User: The target is an ArsR family transcriptional regulator from Geovibrionaceae.

Target sequence: MENKVDVFKALGDNNRLRILSMLNVRELCVCEINAVLKVSMSTISSHLKILRNAGLVTSRKDGRWIIYRLETSNGERAALIRQSLGFIAEEQDIKDDLKKLGTVSPENCSTV

Starting nanobody, numbered sequentially along the chain: EVQLVESGGGLVQAGGSLRLSCVASGITISNKHMAWYRQPPGNERDWVATIVDDEGNYADSVKGRFTVSRDNAKNTLYLQMNSLEPEDTATYYCWDFYNMIWGQGTLVTVSS

Predicted starting complex, target first:
Amino acid sequence: MENKVDVFKALGDNNRLRILSMLNVRELCVCEINAVLKVSMSTISSHLKILRNAGLVTSRKDGRWIIYRLETSNGERAALIRQSLGFIAEEQDIKDDLKKLGTVSPENCSTV
Amino acid sequence: EVQLVESGGGLVQAGGSLRLSCVASGITISNKHMAWYRQPPGNERDWVATIVDDEGNYADSVKGRFTVSRDNAKNTLYLQMNSLEPEDTATYYCWDFYNMIWGQGTLVTVSS
């Protein structure tokens, strides 16, 4: 039961739900997530670690970028994620985040 | 029962235009987030556009050429595609974030 409790704990945060809602649209690099959420990179990294450890997201390297996407290989977790995201889809914060996804890309947020 | 039915695809020469339709049944789309995705031959499904509060948001590759809209009276989502390029060749899908369903898709082929 502890592994399943970790899923529910991971869903119990405003920023983590926003991250998941954005990843439901498309995969994103960390800097794109930062550009939308506008919280510190260390805060984003902590949230992504919690989500990854709960089996809700996965990552890969693509050249110099680390790209995150929803983990969909487990049908029970995928259904829980999508039901949770459907529950919050009309929240203003979620709408605002989704509107910003057209303005960010790895190229325009990766200036270092 | 919820269904999304895409239509309007076909063969078009580069520089041409098409309008895709997605007719929804079993749900009302007038106040929902809806999206278009496309799957190029042999590739994964890519995000194209999202409509949120009647505001369109676009992938960089289609920005300025494609317009997402809806007709609430017909319960239909549209994708107007102008200045089509061979790289736009794909099966196009509409997506409902709330019920998490895909339509069957409509094939667009852009010839050079």

Advisor: Every structure and binding outcome here comes from computation rather than experiment.

User: Is Glu55Ile with Tyr58Ser and Tyr98Asp a favourable change to the nanobody?

Advisor: No, it is predicted to be strongly unfavourable, so the starting design stays. Glu55 in CDR2 rests against target Lys99, Tyr58 grazes target Gly102, and Tyr98 in CDR3 contacts target Ala89 and hydrogen-bonds to Glu90. The variant has no reliable pose. Aspartate might repel that glutamate, but the mutations cannot be judged separately.

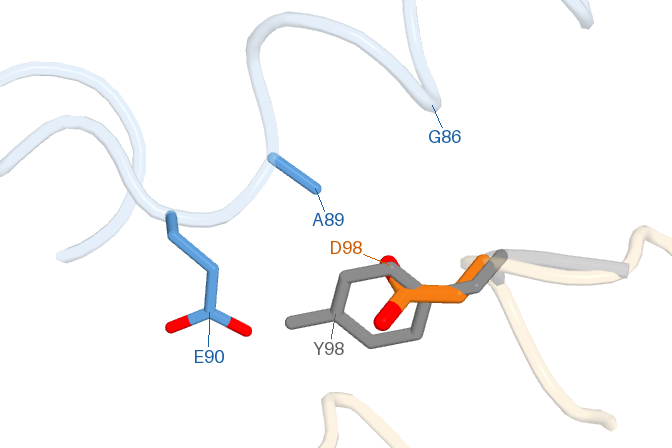
Tyr98Asp overlaid on the earlier pose near target Ala89 and Glu90, with the old side chain gray, the new one orange and target residues blue. Dashes in these pictures mark polar contacts in a single prediction; some don't hold up in repeat predictions, and the text doesn't count them.

User: Is the Trp95Asp variant a tighter or a looser binder than the starting design?

Advisor: Tighter, as modelled, making it the best design so far. Trp95 in CDR3 has no steady contact, whereas aspartate forms a salt bridge with target Arg82. Framework Tyr37 also gains a hydrogen bond to the backbone of target Asn24. These gains apparently outweigh losing the bond from Tyr98 to target Glu90.

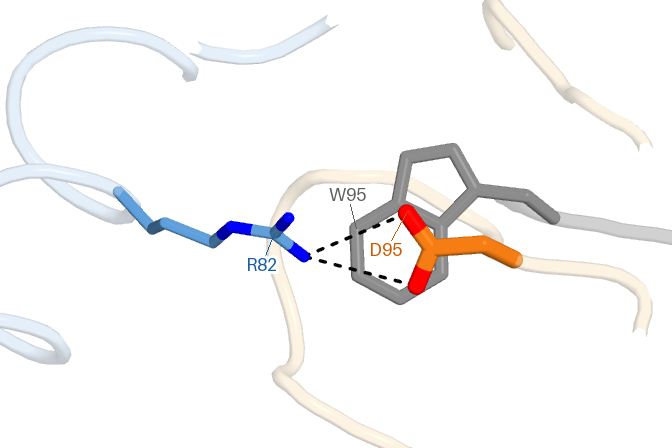
Trp95Asp beside target Arg82.

User: With Asp95 in place, is binding diminished by Tyr98Trp?

Advisor: Yes, predicted binding is greatly diminished, and the mutation is dropped. Tyr98 lies against target Leu85, Gly86 and Ala89, while tryptophan yields no dependable pose. Its larger ring may not fit that surface.

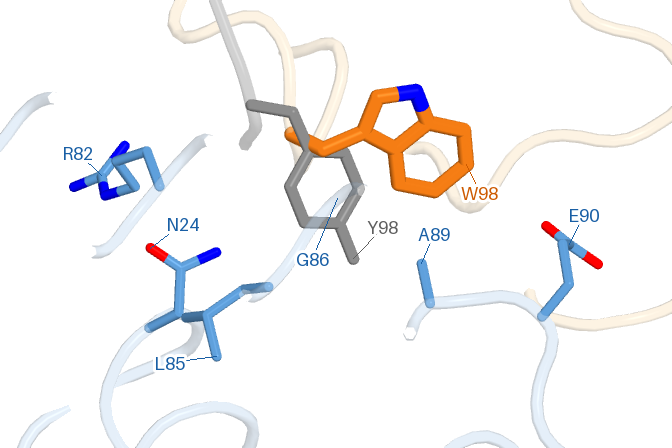
Tyr98Trp with target Leu85, Gly86, Ala89 and Glu90.

User: Would Asp53Met, Glu55Thr and Asp95Ser disrupt binding?

Advisor: Yes, severe disruption is predicted, so the Asp95 design stays. Asp53 in CDR2 forms salt bridges with target Lys95 and Lys99, Glu55 touches that same Lys99, and Asp95 pairs with target Arg82. The variant cannot be placed with confidence, plausibly because neutral side chains replace the acids facing these positive charges.

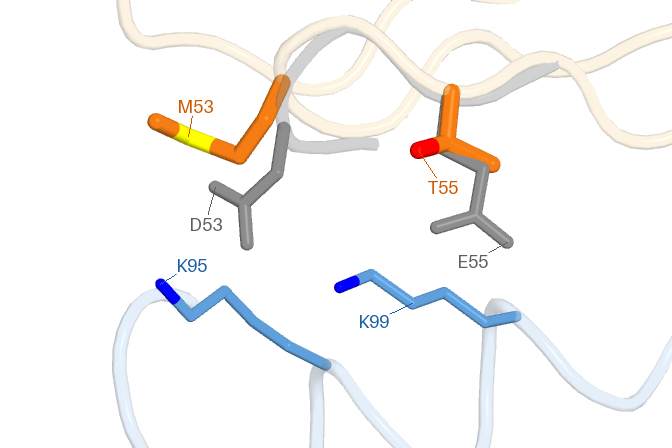
Asp53Met and Glu55Thr overlaid on the earlier pose near target Lys95 and Lys99.

User: Is Thr28Asn an upgrade?

Advisor: No, more of a sidegrade in the predictions, and it is not kept. Neither threonine nor asparagine at this CDR1 position makes steady contact with the target.

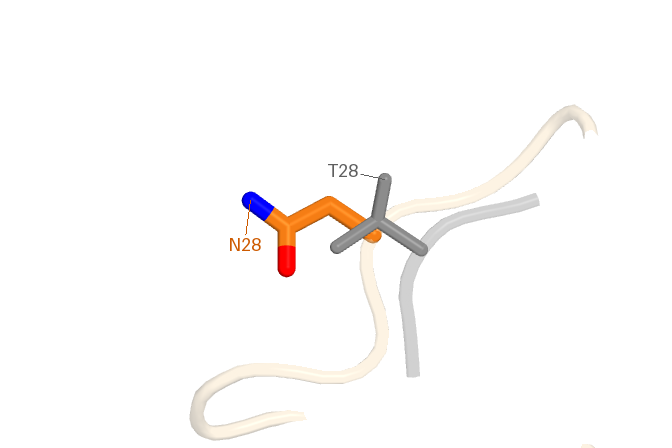
Thr28Asn, with no target residue near enough to draw.

User: What's the binding outcome of Val52Arg, Asp95Leu and Phe97Tyr?

Advisor: A large predicted reduction, so all are discarded. Val52 in CDR2 nestles against target Lys95, Leu98 and Lys99. Phe97 in CDR3 contacts target Val25, and its backbone hydrogen-bonds to target Arg82. No trustworthy pose remains. Arginine would bring positive charge beside lysines, and leucine cannot keep Asp95's salt bridge, so either could contribute.

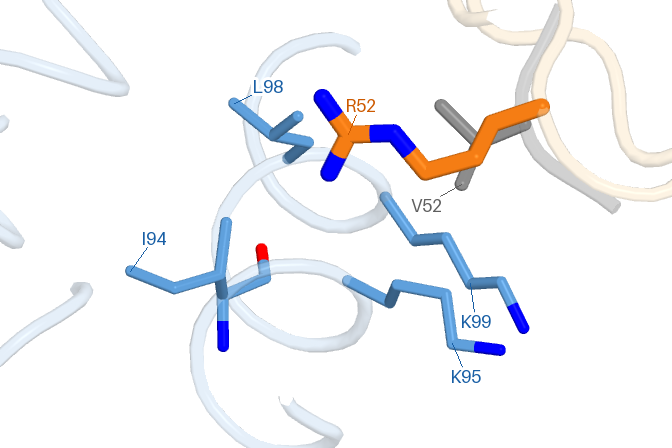
Val52Arg overlaid on the earlier pose near target Lys95, Leu98 and Lys99.

User: Is His33Pro with Asn57Ser and Asp95Trp a favourable change?

Advisor: No, it is computed to be unfavourable, and the Asp95 design stays. His33 in CDR1 hydrogen-bonds to the backbone of target Ala89 and touches target Ala89, Lys95 and Leu98. Proline cannot donate that bond and keeps only the Leu98 contact. Position 57 in CDR2 shifts from target Lys99 to Gly102, and Trp95 gives up the salt bridge while only brushing target Asn24. The blame cannot be divided.

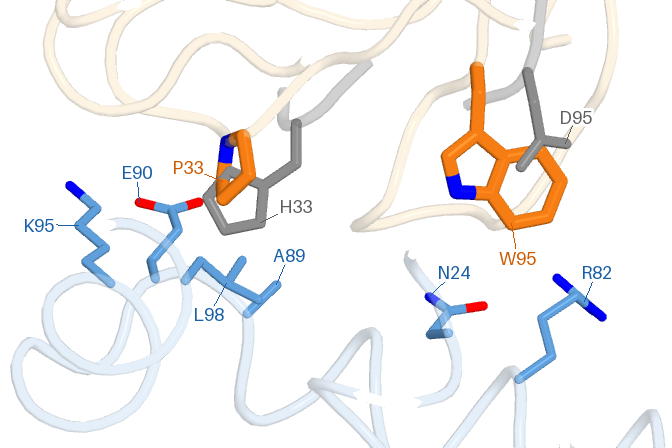
His33Pro and Asp95Trp with target Asn24, Arg82, Ala89, Lys95 and Leu98.

User: Do Asn57Leu, Tyr58Trp and Phe97Gly give a tighter or a looser binder than the best design so far?

Advisor: Looser, according to the model, so they are left out. Leu57 keeps target Lys99 and adds Gly102, while Trp58 has no steady contact. Gly97 makes a backbone hydrogen bond to target Asn24, but has no ring to cover Val25. Tyr37 loses its packing against that valine too, so reduced hydrophobic contact may contribute.

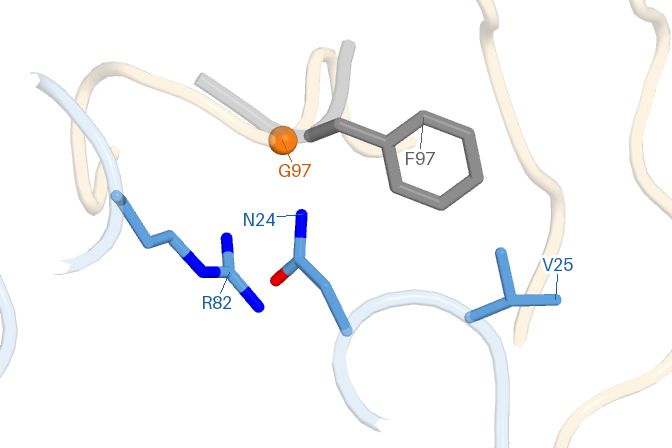
Phe97Gly with target Asn24, Val25 and Arg82.

User: Is binding diminished in the variant with Thr28Asn, Ser30Lys and Asp95Trp?

Advisor: No, predicted binding is enhanced, and this becomes the best design so far. CDR1 positions 28 and 30 make no steady contact before or after. The restored Trp95 trades the salt bridge with target Arg82 for packing against Asn24. Elsewhere, Asn57 gains hydrogen bonds to the backbone of target Leu98 and Gly102, and Phe97 reaches target Ser21. The CDR1 mutations may act indirectly, but the contacts do not show how.

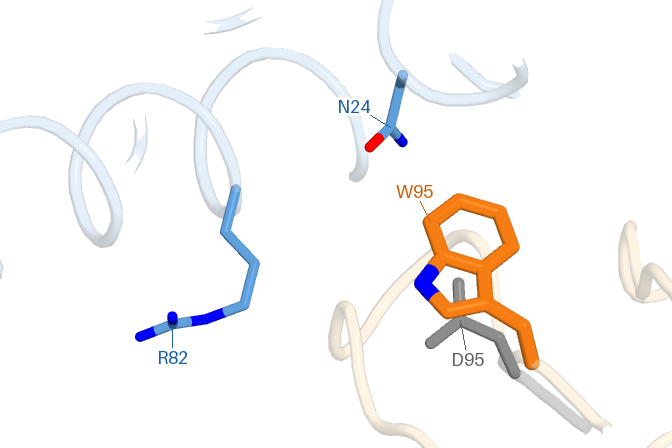
Asp95Trp with target Asn24 and Arg82.

User: Starting from that design, would Asn31Tyr, Asn57Asp and Tyr58Ile disrupt binding?

Advisor: Yes, the model predicts severe disruption, and none is kept. Asn31 in CDR1 only skims target Glu90, as Tyr58 does target Gly102, whereas Asn57 bonds to the target backbone. The variant has no convincing pose. Aspartate lacks asparagine's donor group, a possible cause that is not isolated here.

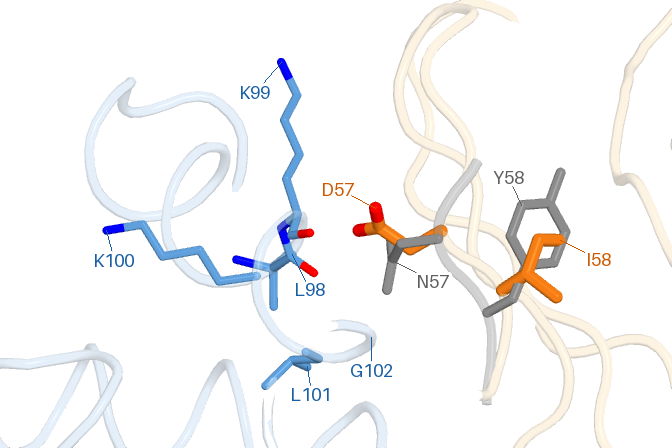
Asn57Asp and Tyr58Ile overlaid on the earlier pose near target Leu98, Lys99 and Gly102.

User: Is Asn28Thr with His33Tyr and Asn57Ser an upgrade?

Advisor: No, a steep predicted downgrade, so the best design so far stands. Position 28 has no steady contact to lose, but His33 and Asn57 both hydrogen-bond to the target backbone. The pose becomes uncertain, perhaps because tyrosine is too long and serine too short to preserve those bonds.

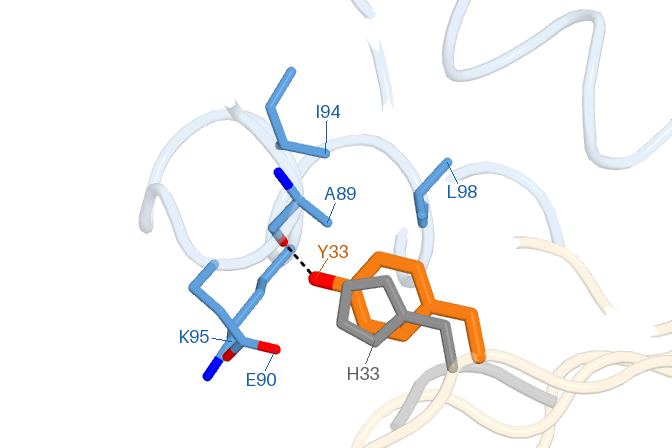
His33Tyr with target Ala89, Lys95 and Leu98.

User: What's the binding outcome of Tyr58Pro, Phe97Tyr and Asn99Gln?

Advisor: No meaningful shift is predicted, and they are not adopted. Positions 58 and 99 still only graze target Gly102 and Arg82, respectively. Phe97 contacts target Ser21, Asn24, Val25, Leu85, Ala89 and Leu98. Tyrosine keeps most of this, losing Leu85 but hydrogen-bonding to the Ser21 backbone, which suggests that either ring can serve.

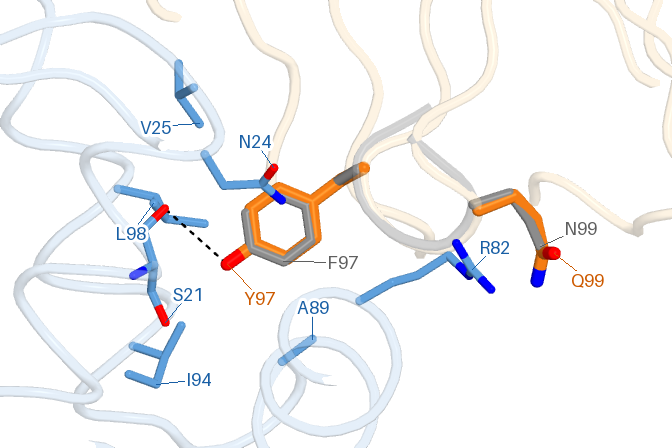
Phe97Tyr and Asn99Gln with target Ser21, Asn24, Val25, Arg82 and Leu98.

User: Is Tyr98Thr a favourable change?

Advisor: No, it is modelled as strongly unfavourable and is dropped. Threonine keeps tyrosine's hydrogen bond to target Glu90 but loses its contact with Ala89. His33 also loses target Lys95, and framework Trp47 loses target Leu101 and Gly102. The tyrosine ring seems to help seat the wider interface.

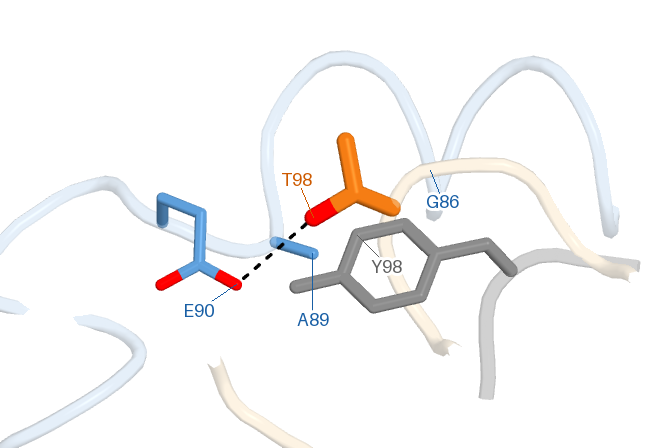
Tyr98Thr with target Gly86, Ala89 and Glu90.

User: Do Val52Thr, Tyr98His and Asn99Tyr give a tighter or a looser binder than the best design so far?

Advisor: Looser by prediction, so they are set aside. Thr52 keeps target Lys95 and Lys99 but loses Leu98. His98 touches target Ala89 without bonding to Glu90, and position 99 still just brushes target Arg82. Asn57 loses its bonds to the target backbone, and Glu55 loses a salt bridge with target Lys99. Several losses may add up.

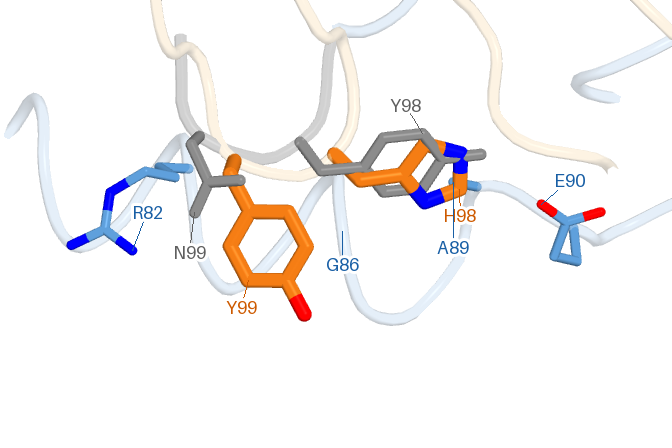
Tyr98His and Asn99Tyr with target Arg82, Ala89 and Glu90.

User: Is binding diminished in the Phe97Met variant?

Advisor: Yes, sharply in the predictions, so Phe97 stays. Of the broad patch that phenylalanine covers, methionine retains only target Val25, and the backbone bond to target Asn24 disappears. Tyr98 picks up target Leu85 and Gly86, but Tyr37, Trp47 and Asn57 all lose contacts. A flexible hydrophobic chain apparently cannot replace the flat ring.

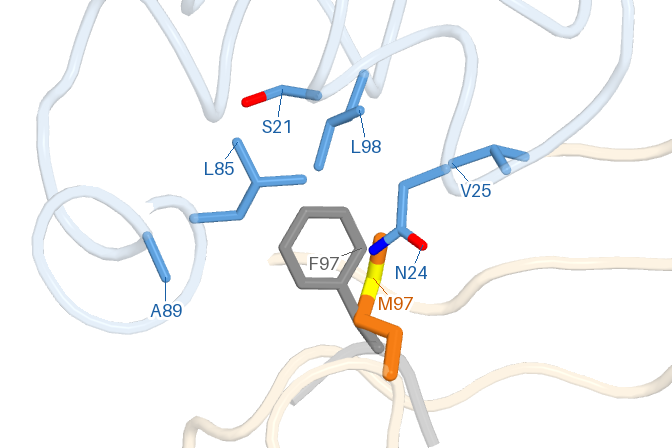
Phe97Met with target Ser21, Asn24, Val25, Leu85, Ala89 and Leu98.

User: Would Val52Tyr disrupt binding?

Advisor: Yes, it is expected to disrupt binding badly, so valine stays. Val52 fits against target Lys95, Leu98 and Lys99, whereas tyrosine gives no reliable pose. The space probably suits a compact side chain.

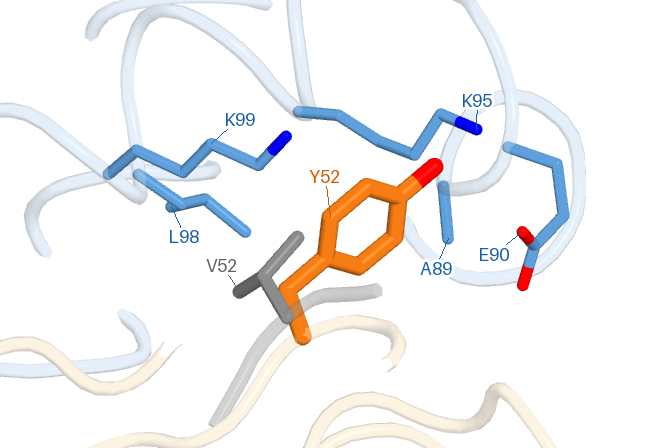
Val52Tyr overlaid on the earlier pose near target Lys95, Leu98 and Lys99.

User: Is His33Trp an upgrade?

Advisor: No, a major computed downgrade, and it is not kept. Histidine bonds to the backbone of target Ala89 while touching Lys95 and Leu98. With tryptophan the complex cannot be modelled confidently, perhaps because the larger ring crowds that site.

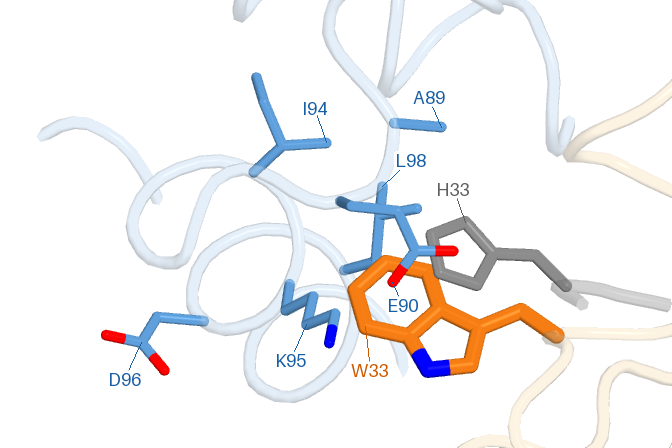
His33Trp with target Ala89, Lys95 and Leu98.

User: What's the binding outcome of Trp95Ile?

Advisor: A large predicted reduction, so Trp95 stays. Tryptophan rests against target Asn24, while isoleucine leaves no credible pose. That contact alone hardly explains the drop, and aspartate serves in an earlier design, so bulk is not the whole story.

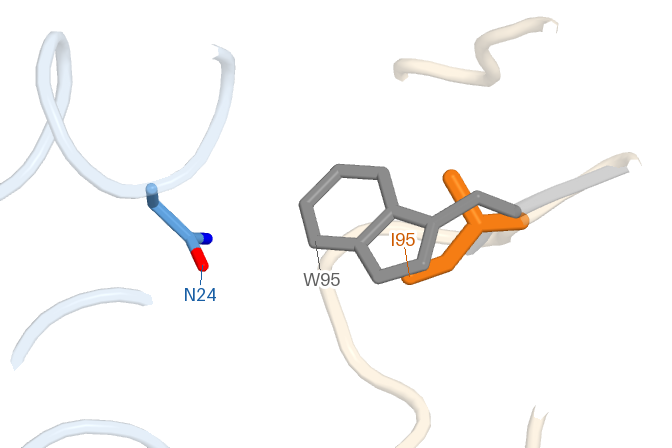
Trp95Ile overlaid on the earlier pose near target Asn24.

User: Which design is best overall, and what does this target want?

Advisor: The best carries Thr28Asn and Ser30Lys, with Trp95 restored. It has a confidently modelled interface and is predicted to bind far better than the start, although neither mutation makes steady target contact.

Final sequence: EVQLVESGGGLVQAGGSLRLSCVASGINIKNKHMAWYRQPPGNERDWVATIVDDEGNYADSVKGRFTVSRDNAKNTLYLQMNSLEPEDTATYYCWDFYNMIWGQGTLVTVSS

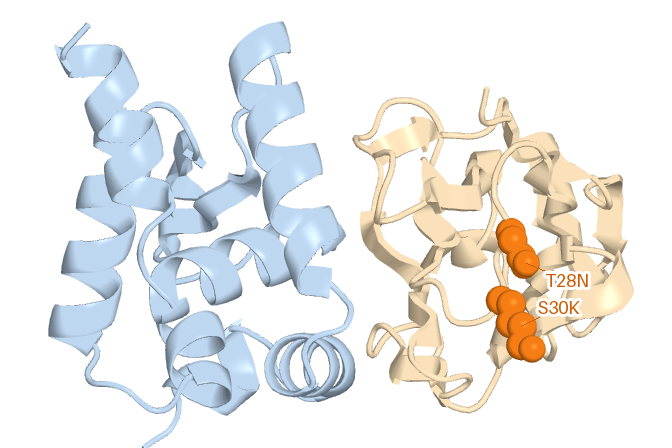
The final complex, with the target pale blue, the nanobody pale orange and side chains that differ from the start as orange spheres.

The predictions favour an aromatic ring at nanobody position 97, spanning target Asn24, Val25, Ala89 and Leu98, and tyrosine at 98 against target Ala89 and Glu90. Position 95 does well as tryptophan against target Asn24 or, in an earlier design, aspartate paired with Arg82. They also favour His33 and Asn57 bonding to the target backbone, and compact Val52 beside acidic Asp53 and Glu55 at target Lys95 and Lys99, though the evidence for Asn57 and the acids comes from combined mutations. Framework Tyr37, Glu44, Trp47 and Lys63 add contacts but are never varied.

The predictions argue against bulky rings at 33 or 52, isoleucine at 95, methionine at 97, threonine or tryptophan at 98, and stripping away the acids that face the target's lysines.